Designing a nanobody against a Klosneuvirinae NFACT domain

A phenylalanine sits in one of this target's loops, an aromatic ring between an asparagine and a serine. The protein is an NFACT RNA-binding domain-containing protein from Klosneuvirinae, and the sequence used may be just one domain of it.

The target sequence: MVKEDDSYPNNKIKIGENKEENDTLVKSAKDTDIWFHLSNLPSCHVILECDKKNEATKDMIRYCAQLVKQNTKYKNFSKLKVTYTEIRNVRRTSTVGMVILKGKTNDIVI

The starting binder, a nanobody of 114 residues: QVQLVESGGGLVQAGGSLRLSCAASGSPLSLHVGGWYRQAPGKQRELVAAIDRYGTTYYADSVKGRFTLSRDNAKNTVYLQMNSLKPEDTAVYYCNVEADETYWGQGTQVTVSS

Backbone model:
Amino acid sequence: MVKEDDSYPNNKIKIGENKEENDTLVKSAKDTDIWFHLSNLPSCHVILECDKKNEATKDMIRYCAQLVKQNTKYKNFSKLKVTYTEIRNVRRTSTVGMVILKGKTNDIVI
Amino acid sequence: QVQLVESGGGLVQAGGSLRLSCAASGSPLSLHVGGWYRQAPGKQRELVAAIDRYGTTYYADSVKGRFTLSRDNAKNTVYLQMNSLKPEDTAVYYCNVEADETYWGQGTQVTVSS
Repeated sequence: MVKEDDSYPNNKIKIGENKEENDTLVKSAKDTDIWFHLSNLPSCHVILECDKKNEATKDMIRYCAQLVKQNTKYKNFSKLKVTYTEIRNVRRTSTVGMVILKGKTNDIVI
Repeated sequence: QVQLVESGGGLVQAGGSLRLSCAASGSPLSLHVGGWYRQAPGKQRELVAAIDRYGTTYYADSVKGRFTLSRDNAKNTVYLQMNSLKPEDTAVYYCNVEADETYWGQGTQVTVSS
């Protein structure tokens, strides 16, 4: 079941807990929503819902990256890199729960 | 199919060292994320170290600076060098590989006496 986080009332956060949920989240997200995933390691997907009125802040970015880490087996590791980018830069593949990134991406270390 | 065989466990005094090996067959380790887990009696299995396909290593905070993970692609083997061992490191250690599914070894016992 897709997990939701209500810490930012105007920017819903959704967390996929398996590959089917991860795929569904990417499929249904808006181009302006922001996608988060561990760099180079297996990870849940986290989506931060954003639009013209409700843009992501630095605080939201760091919070979502922490959520990614906390929802993986790497939660007790330090200095993990999290990749984030707008959904417009994320393409689904034929493998459920897997994506490829096209365009600008960003990293944050947590 | 990936098969994993751990070795190198044993009894060691606190402050001592052990080197665990995990030999793989069926697929090159360099294609997958690998890891070492441990499970002490009555506790959940916890990840202590991981290595990604590019050779980057990652460590749980509880072992960082004391444990070193390495991979020998020619032997298709990963190693866990455990230094400055403490009684709380006592556990069964399992290697794993994240491939088309998760594969586990049989486990090797590490016992650290005080």

Every structure and outcome here was computed, and none was confirmed by experiment. Numbering runs sequentially along each chain, without an antibody scheme. Each candidate was built from, and compared with, the current lead. At first that was the starting nanobody, which the model could not place reliably on the target.

The first candidate changed valine 33 to phenylalanine in CDR1, tyrosine 58 to isoleucine in CDR2 and glutamate 98 to lysine in CDR3. Predicted affinity went down. Neither version had a dependable pose, so contacts could not explain the drop.

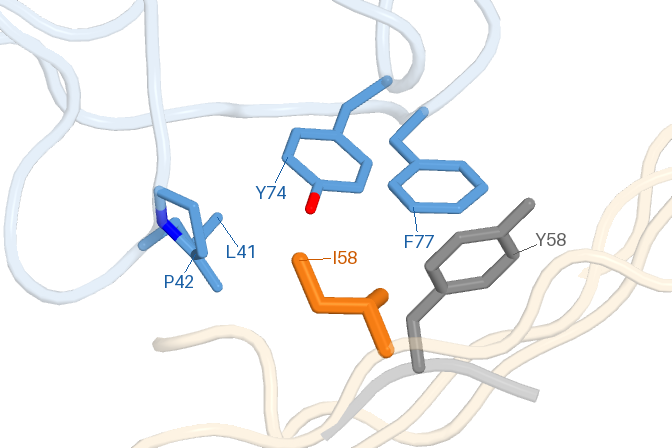
Tyrosine 58 to isoleucine near target Leu41, Pro42, Tyr74 and Phe77, with the old binder laid onto the new pose; the old side chain is gray, the new one orange and the target's residues blue. Each close-up shows one of several predicted models, with close polar atoms joined by dashes; the text follows the consensus of the predictions, so the two can differ.

Next came tyrosine 59 to valine, in CDR2. By the model's reckoning this was a stronger binder, and it became the current lead. The nanobody now settled into a defined position, with its Val59 just grazing the target's Phe77. So faint a contact hardly explained the gain; perhaps removing the bulky ring let neighbouring residues reach the target.

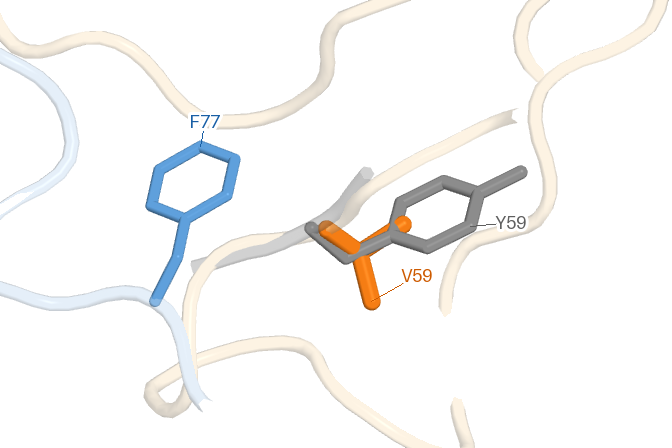
Tyrosine 59 to valine, with target Phe77.

Another candidate combined tyrosine 54 to phenylalanine, threonine 57 to isoleucine and tyrosine 58 to arginine, all in CDR2. If these mutations were made, binding would be expected to suffer badly. In the lead, Tyr54 lay against the target's Asn40, Thr57 had no lasting contact, and Tyr58 rested on the target's Leu41, Phe77 and Leu80. The candidate lost that pose. A charged arginine may have suited this oily patch poorly, though it was not tested alone.

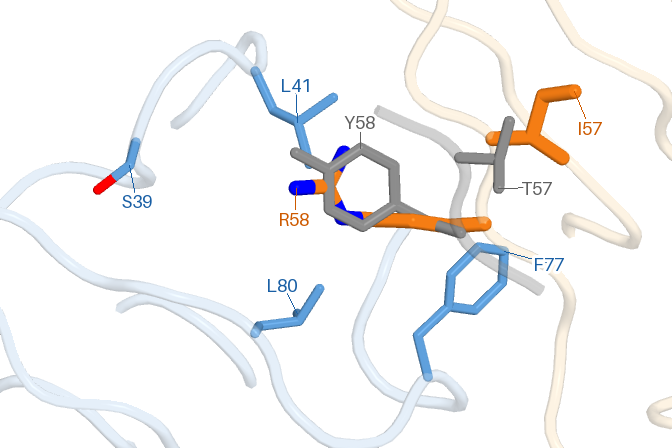
Tyrosine 58 to arginine and threonine 57 to isoleucine, with target Ser39, Leu41, Phe77 and Leu80.

Then came aspartate 52 to serine in CDR2, tyrosine 58 to asparagine and glutamate 98 to aspartate. Predicted affinity fell steeply relative to the current lead, and the placement became uncertain. The binder's Asp52 had touched target Asn40, and its Glu98 had formed a salt bridge with target Lys73. Aspartate keeps the charge but has less reach, while asparagine offers a hydrophobic patch much less than a ring does. Any of the three mutations could have contributed.

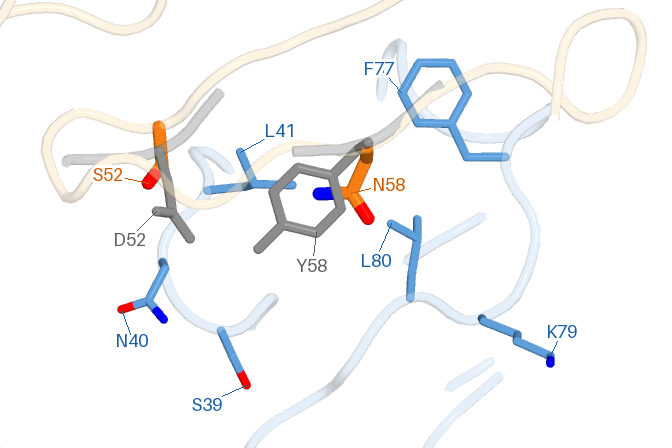
Tyrosine 58 to asparagine and aspartate 52 to serine, with target Ser39, Asn40, Leu41, Phe77, Lys79 and Leu80.

Tyrosine 58 to histidine was tried on its own. Relative to the current lead, it made a poorer predicted binder, with no reliable pose. Histidine is smaller and more polar, and in this background it may not have made up for tyrosine's packing against the target's Leu41, Phe77 and Leu80.

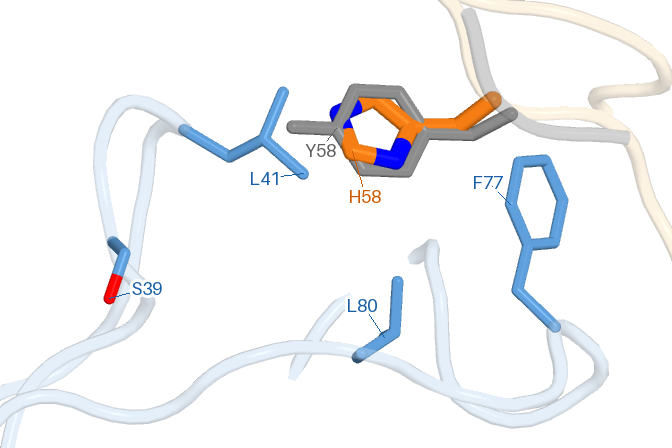
Tyrosine 58 to histidine, with target Ser39, Leu41, Phe77 and Leu80.

Swapping aspartate 52 to phenylalanine and tyrosine 54 to threonine left the nanobody a far weaker binder in the prediction. Both original residues had leaned on the target's Asn40, and the candidate could no longer be positioned with confidence. A large ring at 52 may have crowded that loop, but the pair could not be separated here.

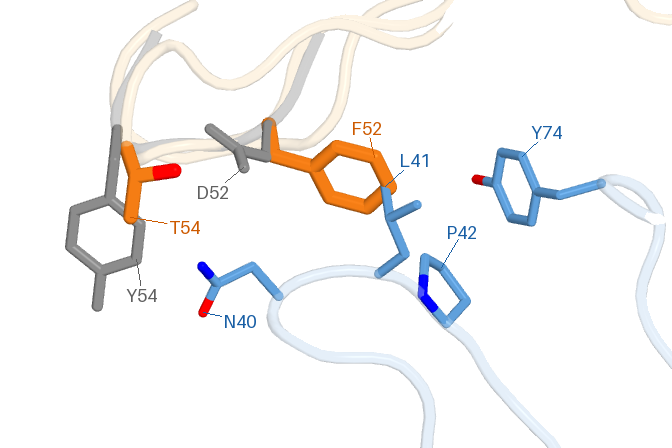
Aspartate 52 to phenylalanine and tyrosine 54 to threonine, laid onto the earlier design's pose, with target Asn40, Leu41, Pro42 and Tyr74.

The next candidate carried aspartate 52 to histidine, tyrosine 54 to phenylalanine and tyrosine 58 to arginine. Computed affinity dropped sharply. These mutations altered the side chains facing both target Asn40 and the hydrophobic patch, and no clear pose survived. The last two had appeared together before with a similar result, so the histidine was not necessarily responsible.

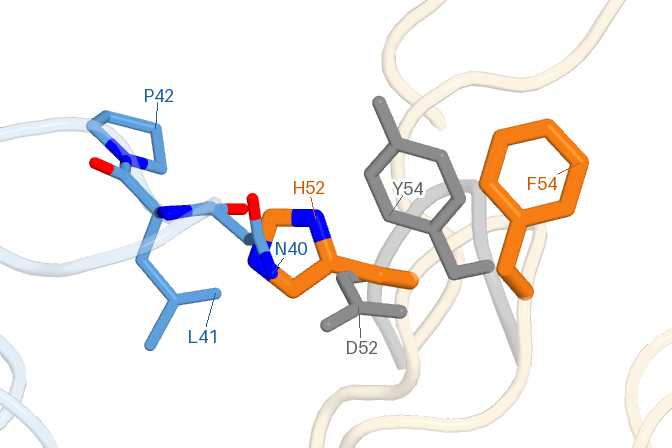
Tyrosine 54 to phenylalanine and aspartate 52 to histidine, laid onto the earlier design's pose, with target Asn40, Leu41 and Pro42.

Tyrosine 54 to serine was then paired with tyrosine 58 to histidine. The model reckoned this a stronger binder, and it became the current lead. Ser54 still touched the target's Asn40, while His58 kept target Phe77 and Leu80 but gave up Leu41. The binder's Asp52 picked up that leucine, and its Arg53 gained a backbone-to-backbone hydrogen bond with target Asn40. Since histidine alone had lost ground, the serine made the difference in this pairing, perhaps by letting the two backbones draw closer.

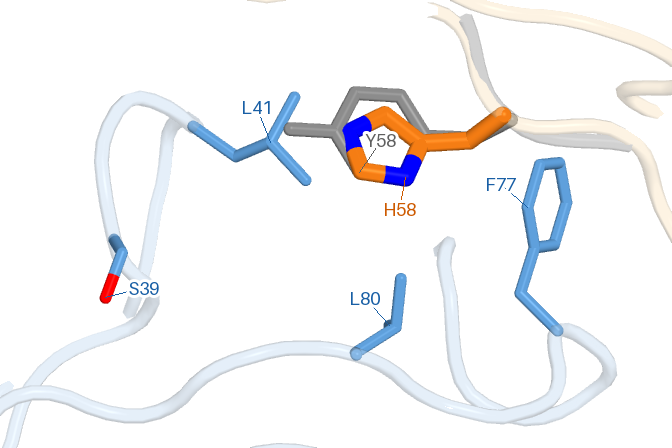
Tyrosine 58 to histidine, with target Ser39, Leu41, Phe77 and Leu80.

If arginine 53 to asparagine were made in CDR2, the prediction was that binding would be compromised. Yet Asn53 retained both the backbone hydrogen bond and the packing against target Asn40. The contacts did not account for the loss, though arginine's length or positive charge may have mattered.

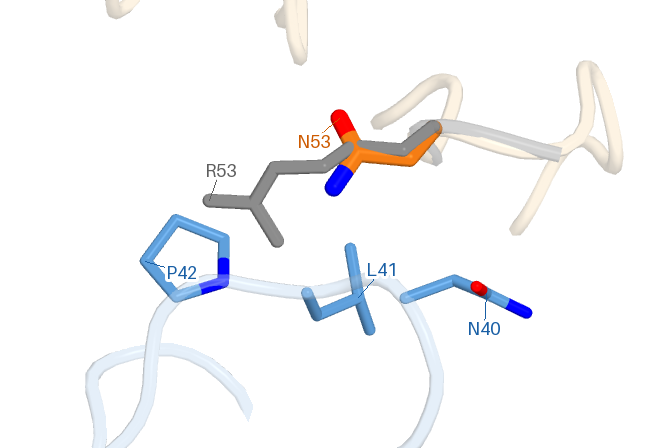
Arginine 53 to asparagine, with target Asn40, Leu41 and Pro42.

Valine 59 to tyrosine restored the starting residue. Predicted affinity decreased greatly, and the defined pose disappeared. Valine had only brushed the target's Phe77, so its advantage, now seen in two backgrounds, probably lay more in its compact shape than in that contact.

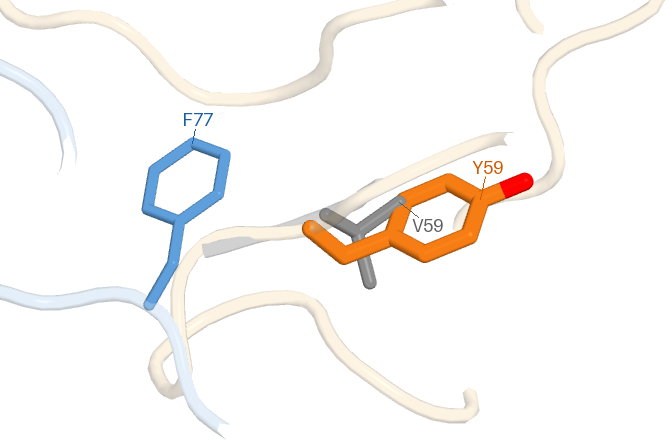
Valine 59 to tyrosine, with target Phe77.

Relative to the current lead, alanine 50 to proline in CDR2 together with serine 54 to arginine gave a poorer predicted binder. Pro50 pressed against target Tyr74 and Phe77, which alanine had scarcely reached. Arg54 stayed on target Asn40, and the binder's Val33 gained target Leu41. However, the binder's Asp61 lost its packing on target Phe77 and its hydrogen bonds to the backbone of target Asn76 and Ser78. That loss may have outweighed the added packing, whichever mutation caused it.

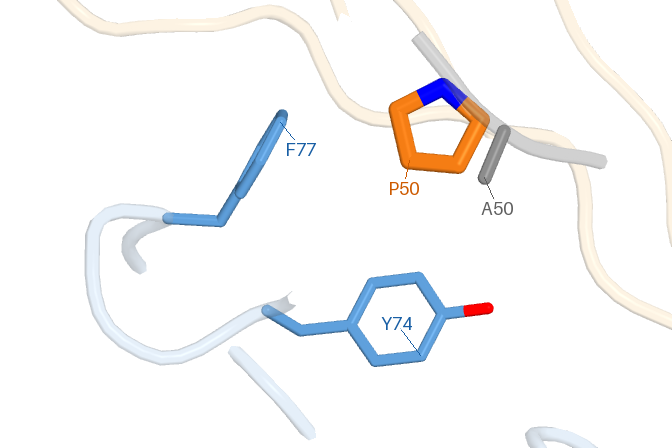
Alanine 50 to proline, with target Tyr74 and Phe77.

Swapping in aspartate 52 to phenylalanine, this time alone, left a much weaker binder according to the model. Aspartate had fitted against the target's Asn40 and Leu41, and with phenylalanine the placement became unreliable. A ring might seem a natural partner for leucine, but this spot apparently lacked the room or needed a polar group.

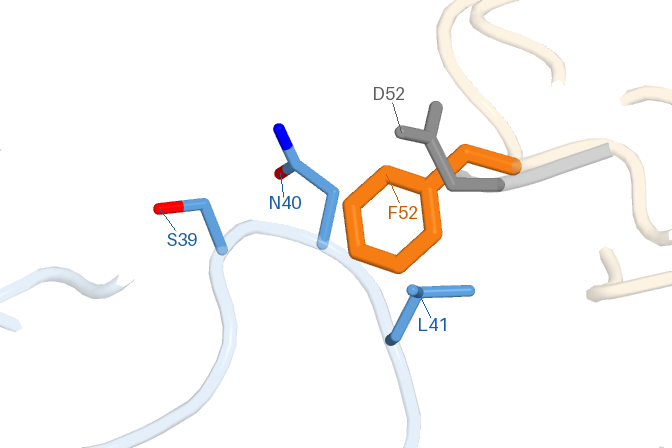
Aspartate 52 to phenylalanine, laid onto the earlier design's pose, with target Ser39, Asn40 and Leu41.

With arginine 53 to aspartate, predicted affinity went far down. Arginine had packed and hydrogen bonded with target Asn40, whereas aspartate yielded no trustworthy pose. The similarly sized but neutral asparagine had cost less, which suggested that a negative charge was unwelcome here, perhaps because it adjoined the binder's own Asp52.

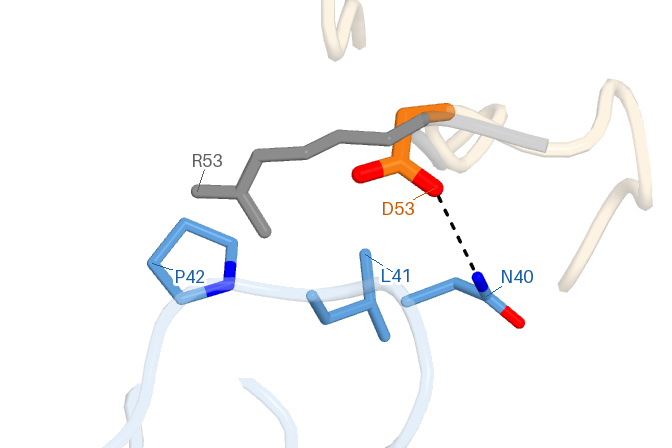
Arginine 53 to aspartate, with target Asn40, Leu41 and Pro42.

A further candidate combined valine 33 to leucine, aspartate 52 to glutamate and arginine 53 to asparagine. By the model's reckoning it was a far weaker binder. Val33 had rested on the target's Pro42, with the other two residues along target Asn40 and Leu41. The pose was lost, which Asn53 alone had not caused, so the extra length at 33 or 52 probably added to the damage.

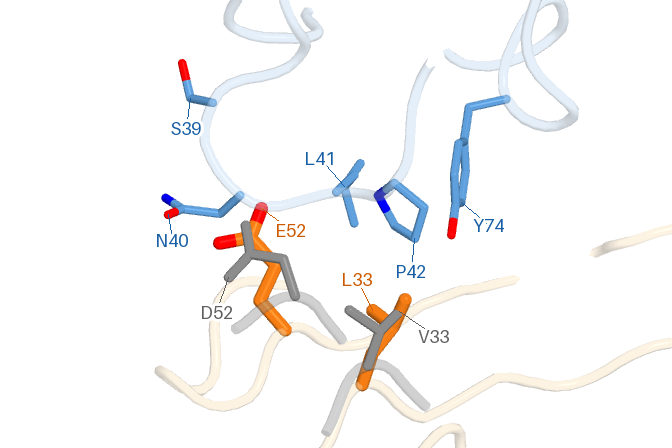
Valine 33 to leucine and aspartate 52 to glutamate, with target Ser39, Asn40, Leu41, Pro42 and Tyr74.

If leucine 31 to isoleucine in CDR1 and serine 54 to tyrosine were made, binding would be expected to weaken severely. Leu31 had no consistent target contact, while Ser54 touched target Asn40. The candidate again paired Tyr54 with His58 and again lacked a clear pose. That cast suspicion on the tyrosine without clearing the isoleucine.

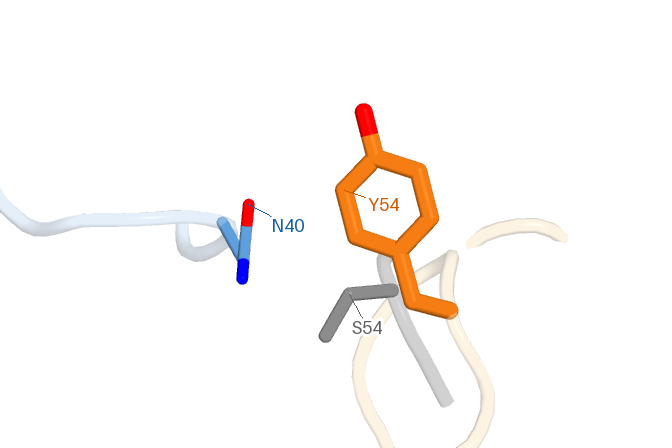
Serine 54 to tyrosine, with target Asn40.

Threonine 57 to proline increased predicted affinity, and this candidate became the current lead. Neither residue made steady contact with the target. Elsewhere, the binder's Asp61 gained packing on target Asn76, while its Ser54 came away from target Asn40. Proline restricts the backbone, so it may have helped indirectly by holding CDR2 in a favorable shape.

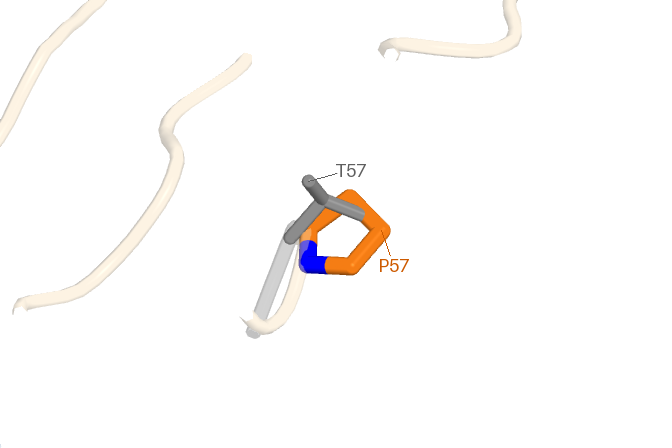
Threonine 57 to proline, with no target residue close enough to be drawn.

Histidine 32 to tyrosine in CDR1 came with aspartate 100 to proline and threonine 102 to isoleucine in CDR3. Relative to the current lead, this was a better predicted binder, and all three were kept. None of these positions touched the target consistently before or after, but the binder's Glu98 now packed against target Pro42. A change in loop shape was a plausible cause, with no single mutation earning the credit.

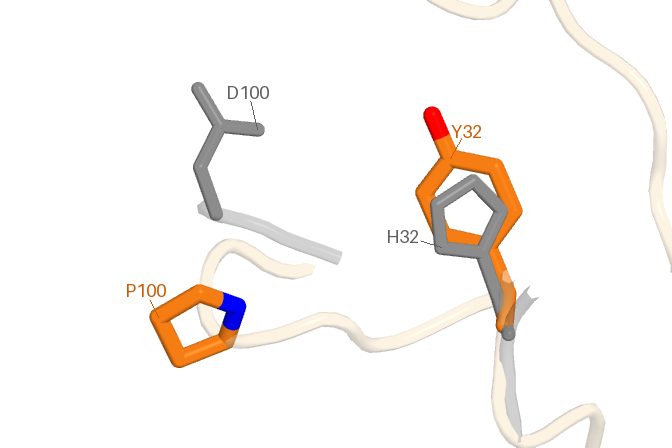
Aspartate 100 to proline and histidine 32 to tyrosine, with no target residue close enough to be drawn.

That candidate was the best overall, with a confidently modelled interface and far better predicted binding than the start. It carried the new residues Tyr32, Ser54, Pro57, His58, Val59, Pro100 and Ile102.

The final sequence: QVQLVESGGGLVQAGGSLRLSCAASGSPLSLYVGGWYRQAPGKQRELVAAIDRSGTPHVADSVKGRFTLSRDNAKNTVYLQMNSLKPEDTAVYYCNVEAPEIYWGQGTQVTVSS

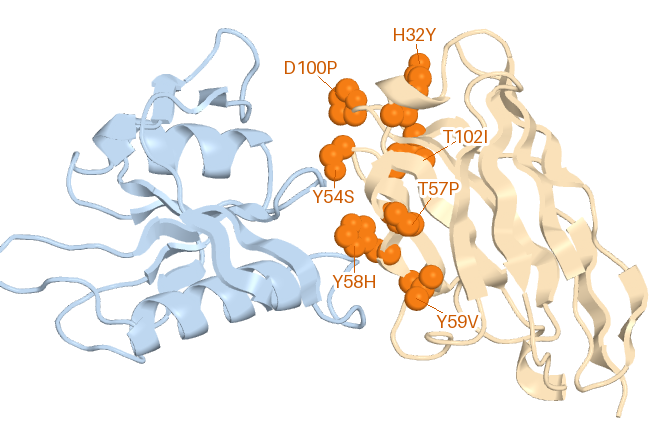
The whole final complex, with the target pale blue, the binder pale orange and the side chains that differ from the start as orange spheres.

So what did this target want? The predictions favored surrounding its Phe77 with the binder's His58 ring, which also reached target Leu80, and with framework residues Leu47, Ala60 and Asp61. The hydrophobic Leu47 also lay against target Lys73 and Tyr74, while Asp61 hydrogen bonded to target Asn76 and Ser78. Along the target's loop from Asn40 to Pro42, they favored a compact Val33, a short Asp52 and the long, positive Arg53, whose backbone bonded to Asn40. The binder's Glu98 supplied a negative charge within reach of target Lys73. These framework residues were never varied, and positions 33 and 98 changed only in combinations, so their roles rested mainly on the modelled structure.

Around those contacts, the predictions favored valine at binder position 59, serine at 54 when histidine occupied 58, and proline at 57. They counted against tyrosine at 59, phenylalanine at 52, asparagine and especially aspartate at 53, and, more tentatively, extra packing bought at the expense of Asp61's hydrogen bonds.